The starting design was a 71-residue helical minibinder, modelled against a putative ATP-dependent zinc protease domain-containing protein from Pacificimonas. All structures and binding outcomes here are computer predictions, not measurements.

Target sequence: MARGARTLDTVGWAELVALPDLDIPFVRAKVDTGARTSALHAIRLHHFEKDGREWVRFTVPARKGRSKHRVEAPLAGIKKVRSSNGETQKRFVIRTRFVIGGKRFRAEVTLSNRSQMGYAMLVGRTALKNRFLVDVSHAYMQGDTPPEGSKS

Starting design: DDFFSGLSEEERERMLSEISRMKRALRSIVLYLFFKEEKNGGLSKEEEEMDKIAKKMWRALNRLERRLEAQ

Folding the sequences together gives this model.
């Protein structure tokens, strides 16, 4: 049905997402249909202005003690989030290119200081909408190359 | 000295195509190592170095691609 002019690919409950405008070849992400907006784990966040435009500089922590990755991106917005104890937190929002399997698209992602045991990213509904169906029984369905022995 | 401003559209498109192919190959190596690490609980020192090199190369090509696309 969705073949031809528009095709919905299938993602698993976890995927490897490339963020090329952030120089990230992959990040391990959980697919989270309970979240509207995607989230990326980031630390050392600094808001600044350059050439009349708002920017954010941040670090994406490395897996397993590997080199960390420092990036800058134009700021798309600031979202205030209230915790269960009543404290207010700012979350910076950027809009950046996602690559998941054969699909390339721009979407918003919030930057937050969160750790999820090797999952630095959540993929939310604004990234999934009109692009993917979710197969909760499988993971890593949208690799650029099949994991091992593609055809045999 | 401005290599990017001296390219024809055809030359730029050819370079972008070749860069894209190399990026895909390097990412394939990185993903293979990721899945091997997930399966085995670790990588050898040689495999960790291969992962580091492949990622560094991927990032260099990615920056070049972005420069060419900005034309």
């Amino acid at each position: 049905m969705a073949r031809g002019a528009r095709t919905l690919d299938t993602v698993g409950w976890a995927e490897l997402v490339a963020l090329p405008d952030l120089d990230i070849p992959f990040v391990r992400a959980k697919v989270d249909t309970g979240a509207r907006t995607s989230a990326l784990h980031a630390i050392r966040l600094h808001h600044f202005e350059k050439d009349g435009r708002e920017w954010v500089r941040f670090t994406v922590p490395a897996r397993k003690g590997r080199s960390k990755h420092r990036v800058e991106a134009p700021l798309a917005g600031i979202k205030k989030v209230r915790s269960s104890n009543g404290e207010t937190q700012k979350r910076f929002v950027i809009r950046t290119r996602f690559v998941i399997g054969g699909k390339r698209f721009r979407a918003e992602v919030t930057l937050s200081n969160r750790s999820q045991m090797g999952y630095a990213m959540l993929v939310g509904r604004t990234a999934l909408k009109n692009r993917f169906l979710v197969d909760v029984s499988h993971a890593y369905m949208q690799g650029d190359t099949p994991p091992e022995g593609s055809k045999s | 000295d401005d290599f990017f401003s001296g390219l024809s559209e055809e030359e730029r498109e050819r370079m972008l195509s070749e860069i894209s192919r190399m990026k895909r190959a390097l990412r394939s190596i990185v993903l293979y190592l990721f899945f091997k690490e997930e399966k085995n609980g670790g990588l050898s020192k040689e495999e960790e170095e291969m992962d580091k090199i492949a990622k560094k190369m991927w990032r260099a090509l990615n920056r070049l691609e972005r420069r060419l696309e900005a034309q």

The binder met the target through its second and third helices. On helix 2, V30, L31, F34 and F35 covered a patch formed by target L16, F26 and Y140, while E37 and E38 paired with target arginines. On helix 3, W58 lay against the target loop spanning P20 to P25, and binder arginines reached that loop's aspartates.

The first variant carried E48N, at a helix 3 glutamate that only grazed target R66. Predicted affinity was essentially unchanged, and the starting sequence remained the working design. The asparagine hydrogen-bonded to target R66, but binder R63 lost its salt bridge to target D23, so the changes may have cancelled.

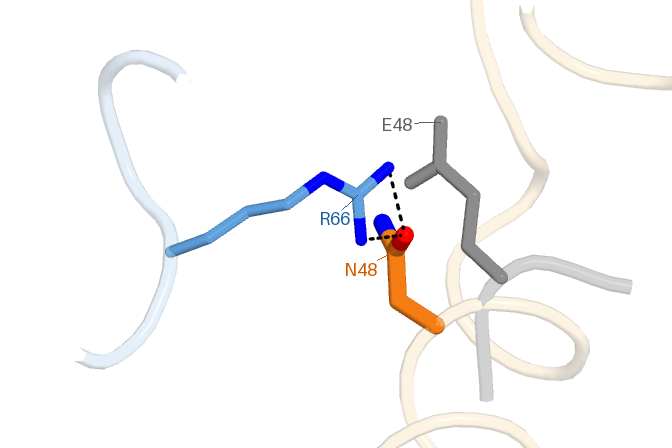
E48N beside target R66, with the old side chain gray, the new one orange and target residues blue. Only one of the repeated predictions is pictured each time, with dashes for its possible hydrogen bonds; the discussion ignores those that don't recur across predictions.

R27K/S28N altered neighbours on helix 2. Binder R27 had formed a salt bridge with target D144 and hydrogen bonds to the backbone of target L16 and P25; S28 had no lasting contact. Predicted affinity was higher, and this variant became the working design. K27 kept only the salt bridge, N28 found no partner, and binder F34 lost contact with target L16 and Y140. These contacts do not explain the gain, and neither mutation can be credited alone.

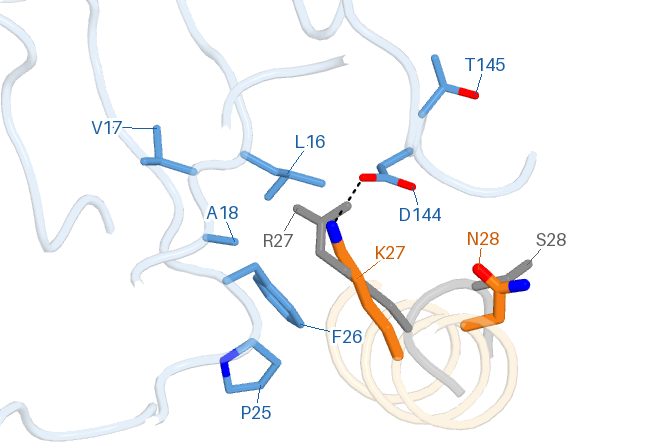
R27K/S28N with target L16, P25, F26 and D144.

E38V replaced the helix 2 glutamate that bridged target R28 and R63. The variant had much lower predicted affinity. Valine made no stable contact, and binder E37 also lost its salt bridge to target R66, suggesting that this basic patch needs an acidic partner.

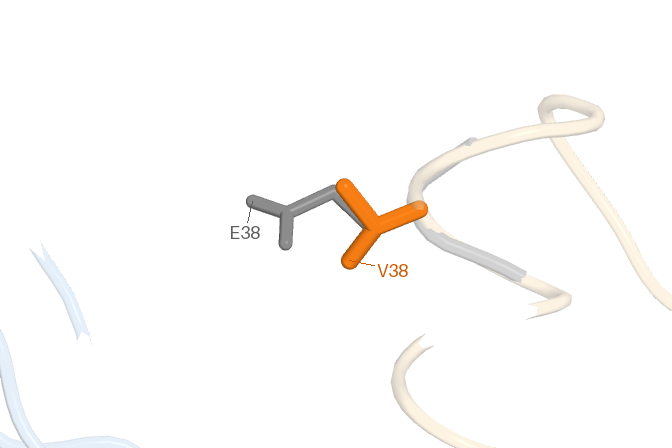
E38V, with the earlier binder laid onto the new pose.

L43F enlarged a binder loop residue that brushed target R66. Predicted affinity fell sharply. The phenylalanine did not engage the target, and the binder shifted, taking L31 and F34 off target F26. The local contacts leave unclear why so peripheral a mutation moved it.

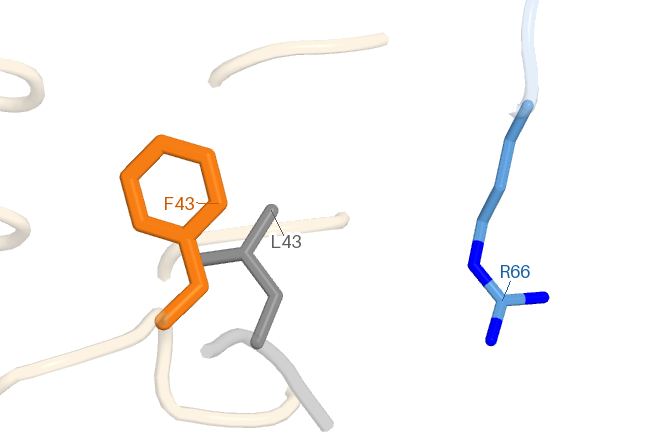
L43F near target R66.

E48K/W58I changed two helix 3 residues: E48, which now rested on target R66, and W58, which covered target D23, I24 and P25. Predicted affinity was far lower, and the binder could not be placed reliably. Loss of the broad indole surface, a new positive charge near target R66, or both could be responsible.

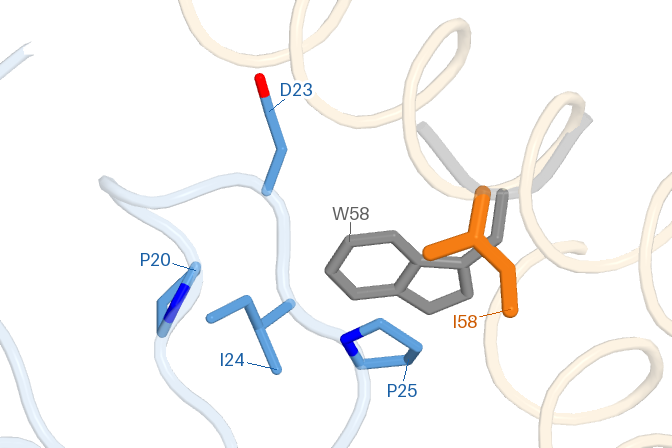
W58I laid onto the earlier design's pose, with target P20, D23, I24 and P25.

W58Y changed only that tryptophan, keeping an aromatic ring at the position facing target D23, I24 and P25. This too gave much lower predicted affinity, with no dependable binding arrangement. The target loop probably needs the size and shape of the indole, which a smaller, more polar phenol cannot supply.

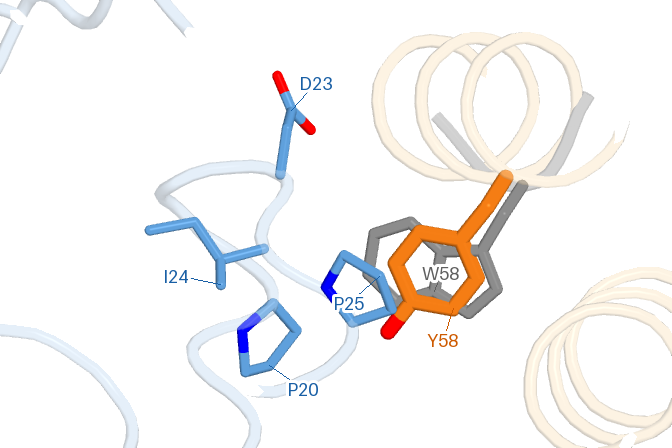
W58Y with target P20, D23, I24 and P25.

R59L removed a helix 3 arginine that lay against target D23 and H69. Predicted affinity dropped steeply. Leucine settled on target P20, D23 and P25 in a shifted pose, with binder L31 and F34 pulled off target F26. A long, positive side chain beside target D23 may help hold the binder in register.

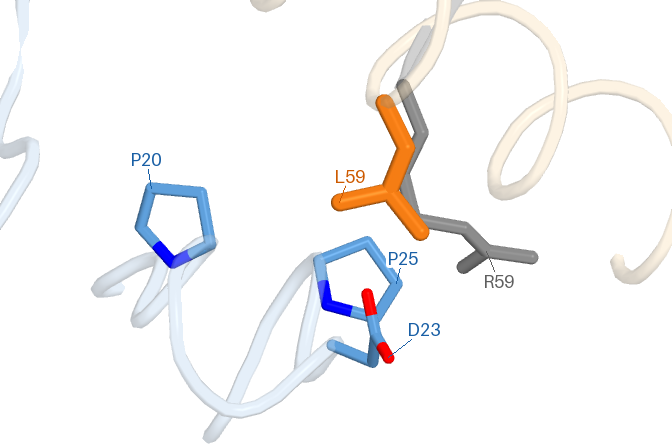
R59L with target P20, D23 and P25, the earlier binder laid onto the new pose.

In K39R/N62S, binder K39 had no regular partner, whereas N62 on helix 3 hydrogen-bonded to target D23 and the backbone of target P20. Predicted affinity was lower. R39 reached target S150 and K151, but S62 only skimmed target D23, and binder R63 and E69 lost their salt bridges. Serine may be too short to replace the amide, although the two effects were not separated.

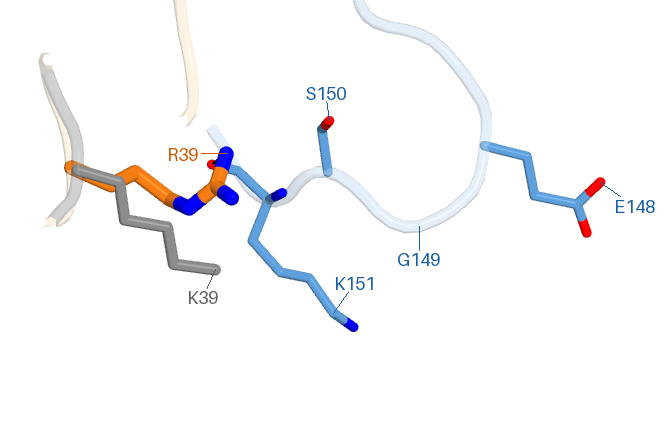
K39R with target E148, G149, S150 and K151.

E38Q kept the shape of the glutamate paired with target R28 and R63 while removing its charge. The result was a large loss of predicted affinity. Glutamine made only marginal contact with target R28. Together with E38V, this points to the negative charge itself as the requirement.

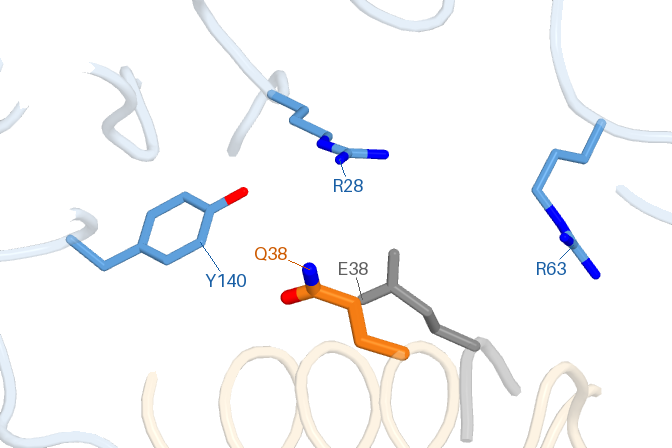
E38Q with target R28, R63 and Y140.

N62Y put a bulky ring in place of the binder asparagine bonded to target P20 and D23. Predicted affinity was much lower. Tyrosine leaned on target P20 and R104 without either hydrogen bond, and the binder moved. As with serine, the likely loss was an amide of suitable length to bridge both partners.

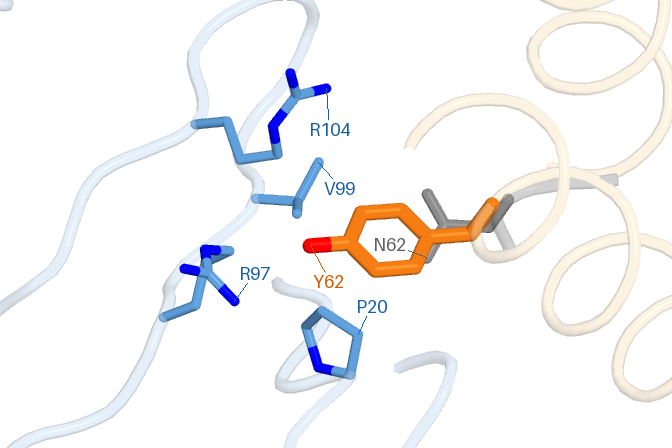
N62Y with target P20, R97, V99 and R104, the earlier binder laid onto the new pose.

Y32A/F34M removed two aromatic rings from helix 2. Y32 had no persistent contact, while F34 touched target F26, R28 and R63 and hydrogen-bonded to the last through backbone. The pair lowered predicted affinity. Methionine contacted target L16, F26 and R28 but not R63. A flat ring may fit better beside these arginines, though Y32A could also have contributed.

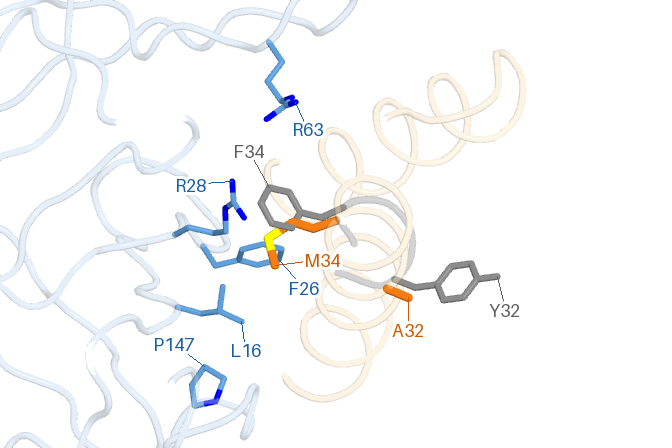
Y32A/F34M with target L16, F26, R28, R63 and P147.

F35T/E69D shortened binder F35, which sat against target L16, Y140 and P147, and binder E69, which paired with target R97. Predicted affinity came out far lower. Neither new residue held a contact and the pose changed, plausibly because both lacked the necessary reach.

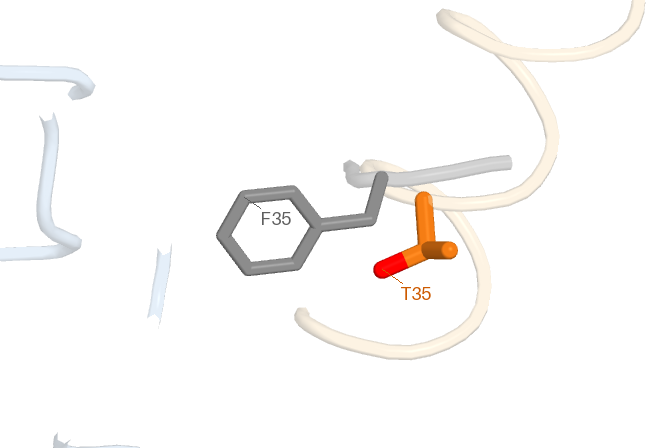
F35T, with the earlier binder laid onto the new pose.

F35W placed a larger ring at the same helix 2 position facing target L16, Y140 and P147. Predicted affinity rose, and the mutation joined R27K/S28N in the working design. Tryptophan left target L16 but spread across Y140, T145, P146, P147 and S152, and hydrogen-bonded to the backbone of target D144. The wider surface and the indole NH, a donor that phenylalanine lacks, probably account for the gain.

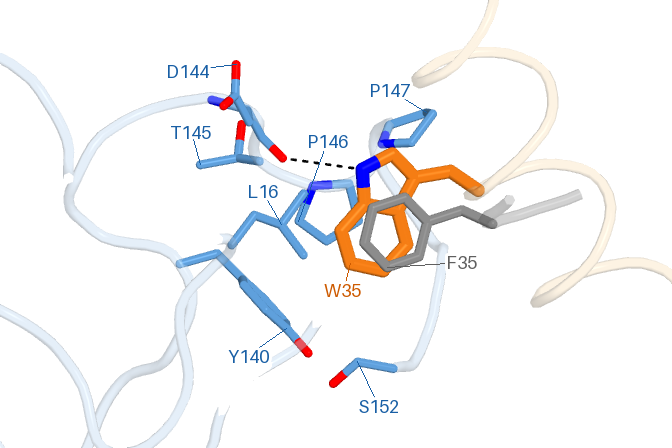
F35W with target L16, Y140, D144 to P147 and S152.

W35Y/R63N exchanged that tryptophan on the target's C-terminal loop, along with the helix 3 arginine paired with target D23. Predicted affinity was much lower than for the new working design. Y35 only brushed target L16 and Y140, and N63 had no stable partner. Either loss could have mattered.

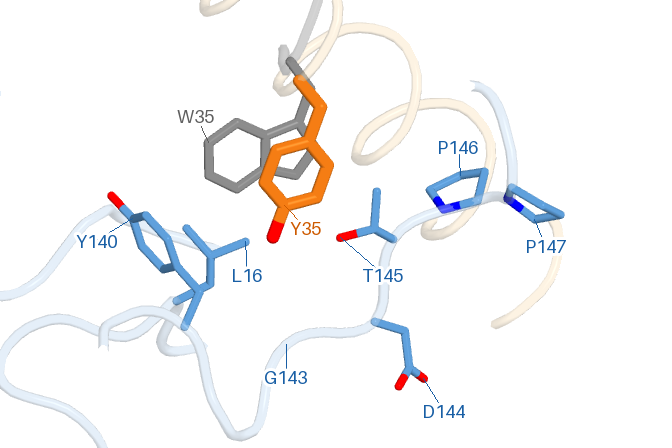
W35Y with target L16, Y140 and G143 to P147.

L31S/F34Y introduced hydroxyl groups on helix 2, where L31 touched target F26 and D144, and F34 touched target L16, F26, R28 and R63. A large drop in predicted affinity followed. The binder shifted, and neither new residue contacted target F26. Added polarity probably suited this hydrophobic patch poorly, but each mutation's share is unknown.

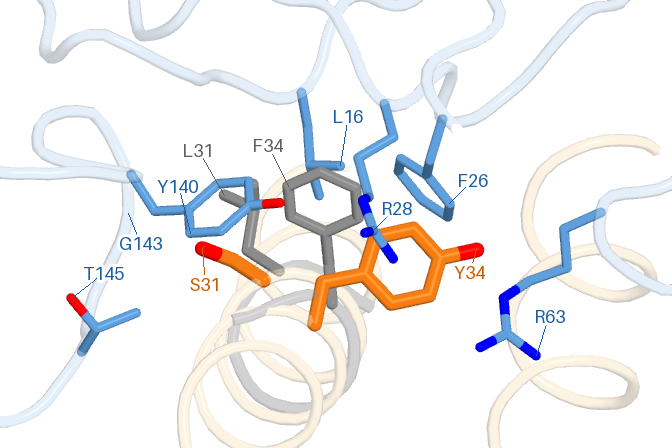
L31S/F34Y with target L16, F26, R28, R63 and Y140, the earlier binder laid onto the new pose.

V30T/E38A changed the binder valine resting on target F26 and the glutamate bridging target R28 and R63. Predicted affinity was far lower, and no reliable pose emerged. Given the earlier mutations at position 38, the missing charge may be explanation enough, leaving the effect of V30T unresolved.

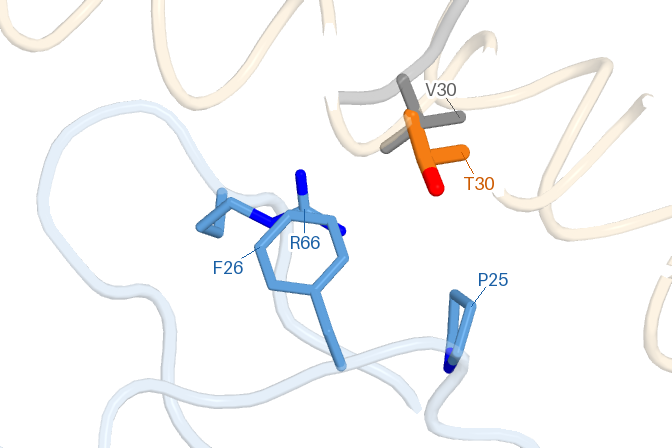
V30T with target P25, F26 and R66.

W35Y/K55E replaced the tryptophan on the target's C-terminal loop and reversed a helix 3 charge that sat near the likewise positive target R66. Predicted affinity was lower. E55 formed a salt bridge with that arginine, and Y35 touched target Y140 and bonded to the backbone of target A139. However, the pose shifted and binder K27 lost target D144. Both tyrosine variants gave up the contacts with target T145 to P147, which may have outweighed any benefit from K55E.

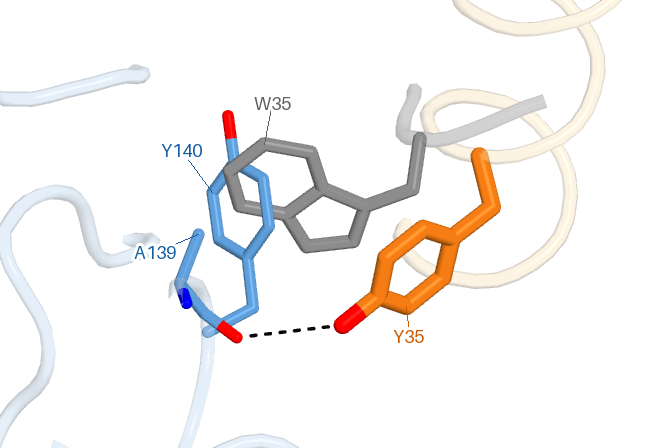
W35Y with target A139 and Y140, the earlier binder laid onto the new pose.

The best design overall was R27K/S28N/F35W, with much higher predicted affinity than the start and a confidently modelled interface.

Final design: DDFFSGLSEEERERMLSEISRMKRALKNIVLYLFWKEEKNGGLSKEEEEMDKIAKKMWRALNRLERRLEAQ

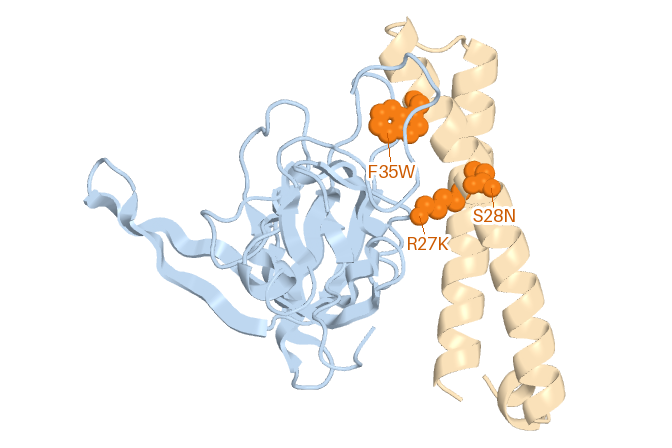
The final complex, with the target pale blue, the binder pale orange and side chains that differ from the start as orange spheres.

For this target, the predictions favored a hydrophobic face on helix 2, with V30, L31 and F34 around target F26 and a tryptophan at position 35 against the proline-rich C-terminal loop. Charged residues flanked that face: K27, introduced together with N28, paired with target D144, while E37, E38 and D51 met target arginines. The evidence was clearest for glutamate at 38. On helix 3, the predictions favored tryptophan at 58, arginine at 59 and asparagine at 62, all gathered around target D23. They disfavored neutralizing binder position 38, shrinking the ring at 58, and placing leucine at 59, tyrosine at 62 or phenylalanine at 43. Paired mutations also argued against smaller or more polar residues at 31, 34 and 35. Every variant that shifted the pose had lower predicted affinity, whatever new contacts it gained.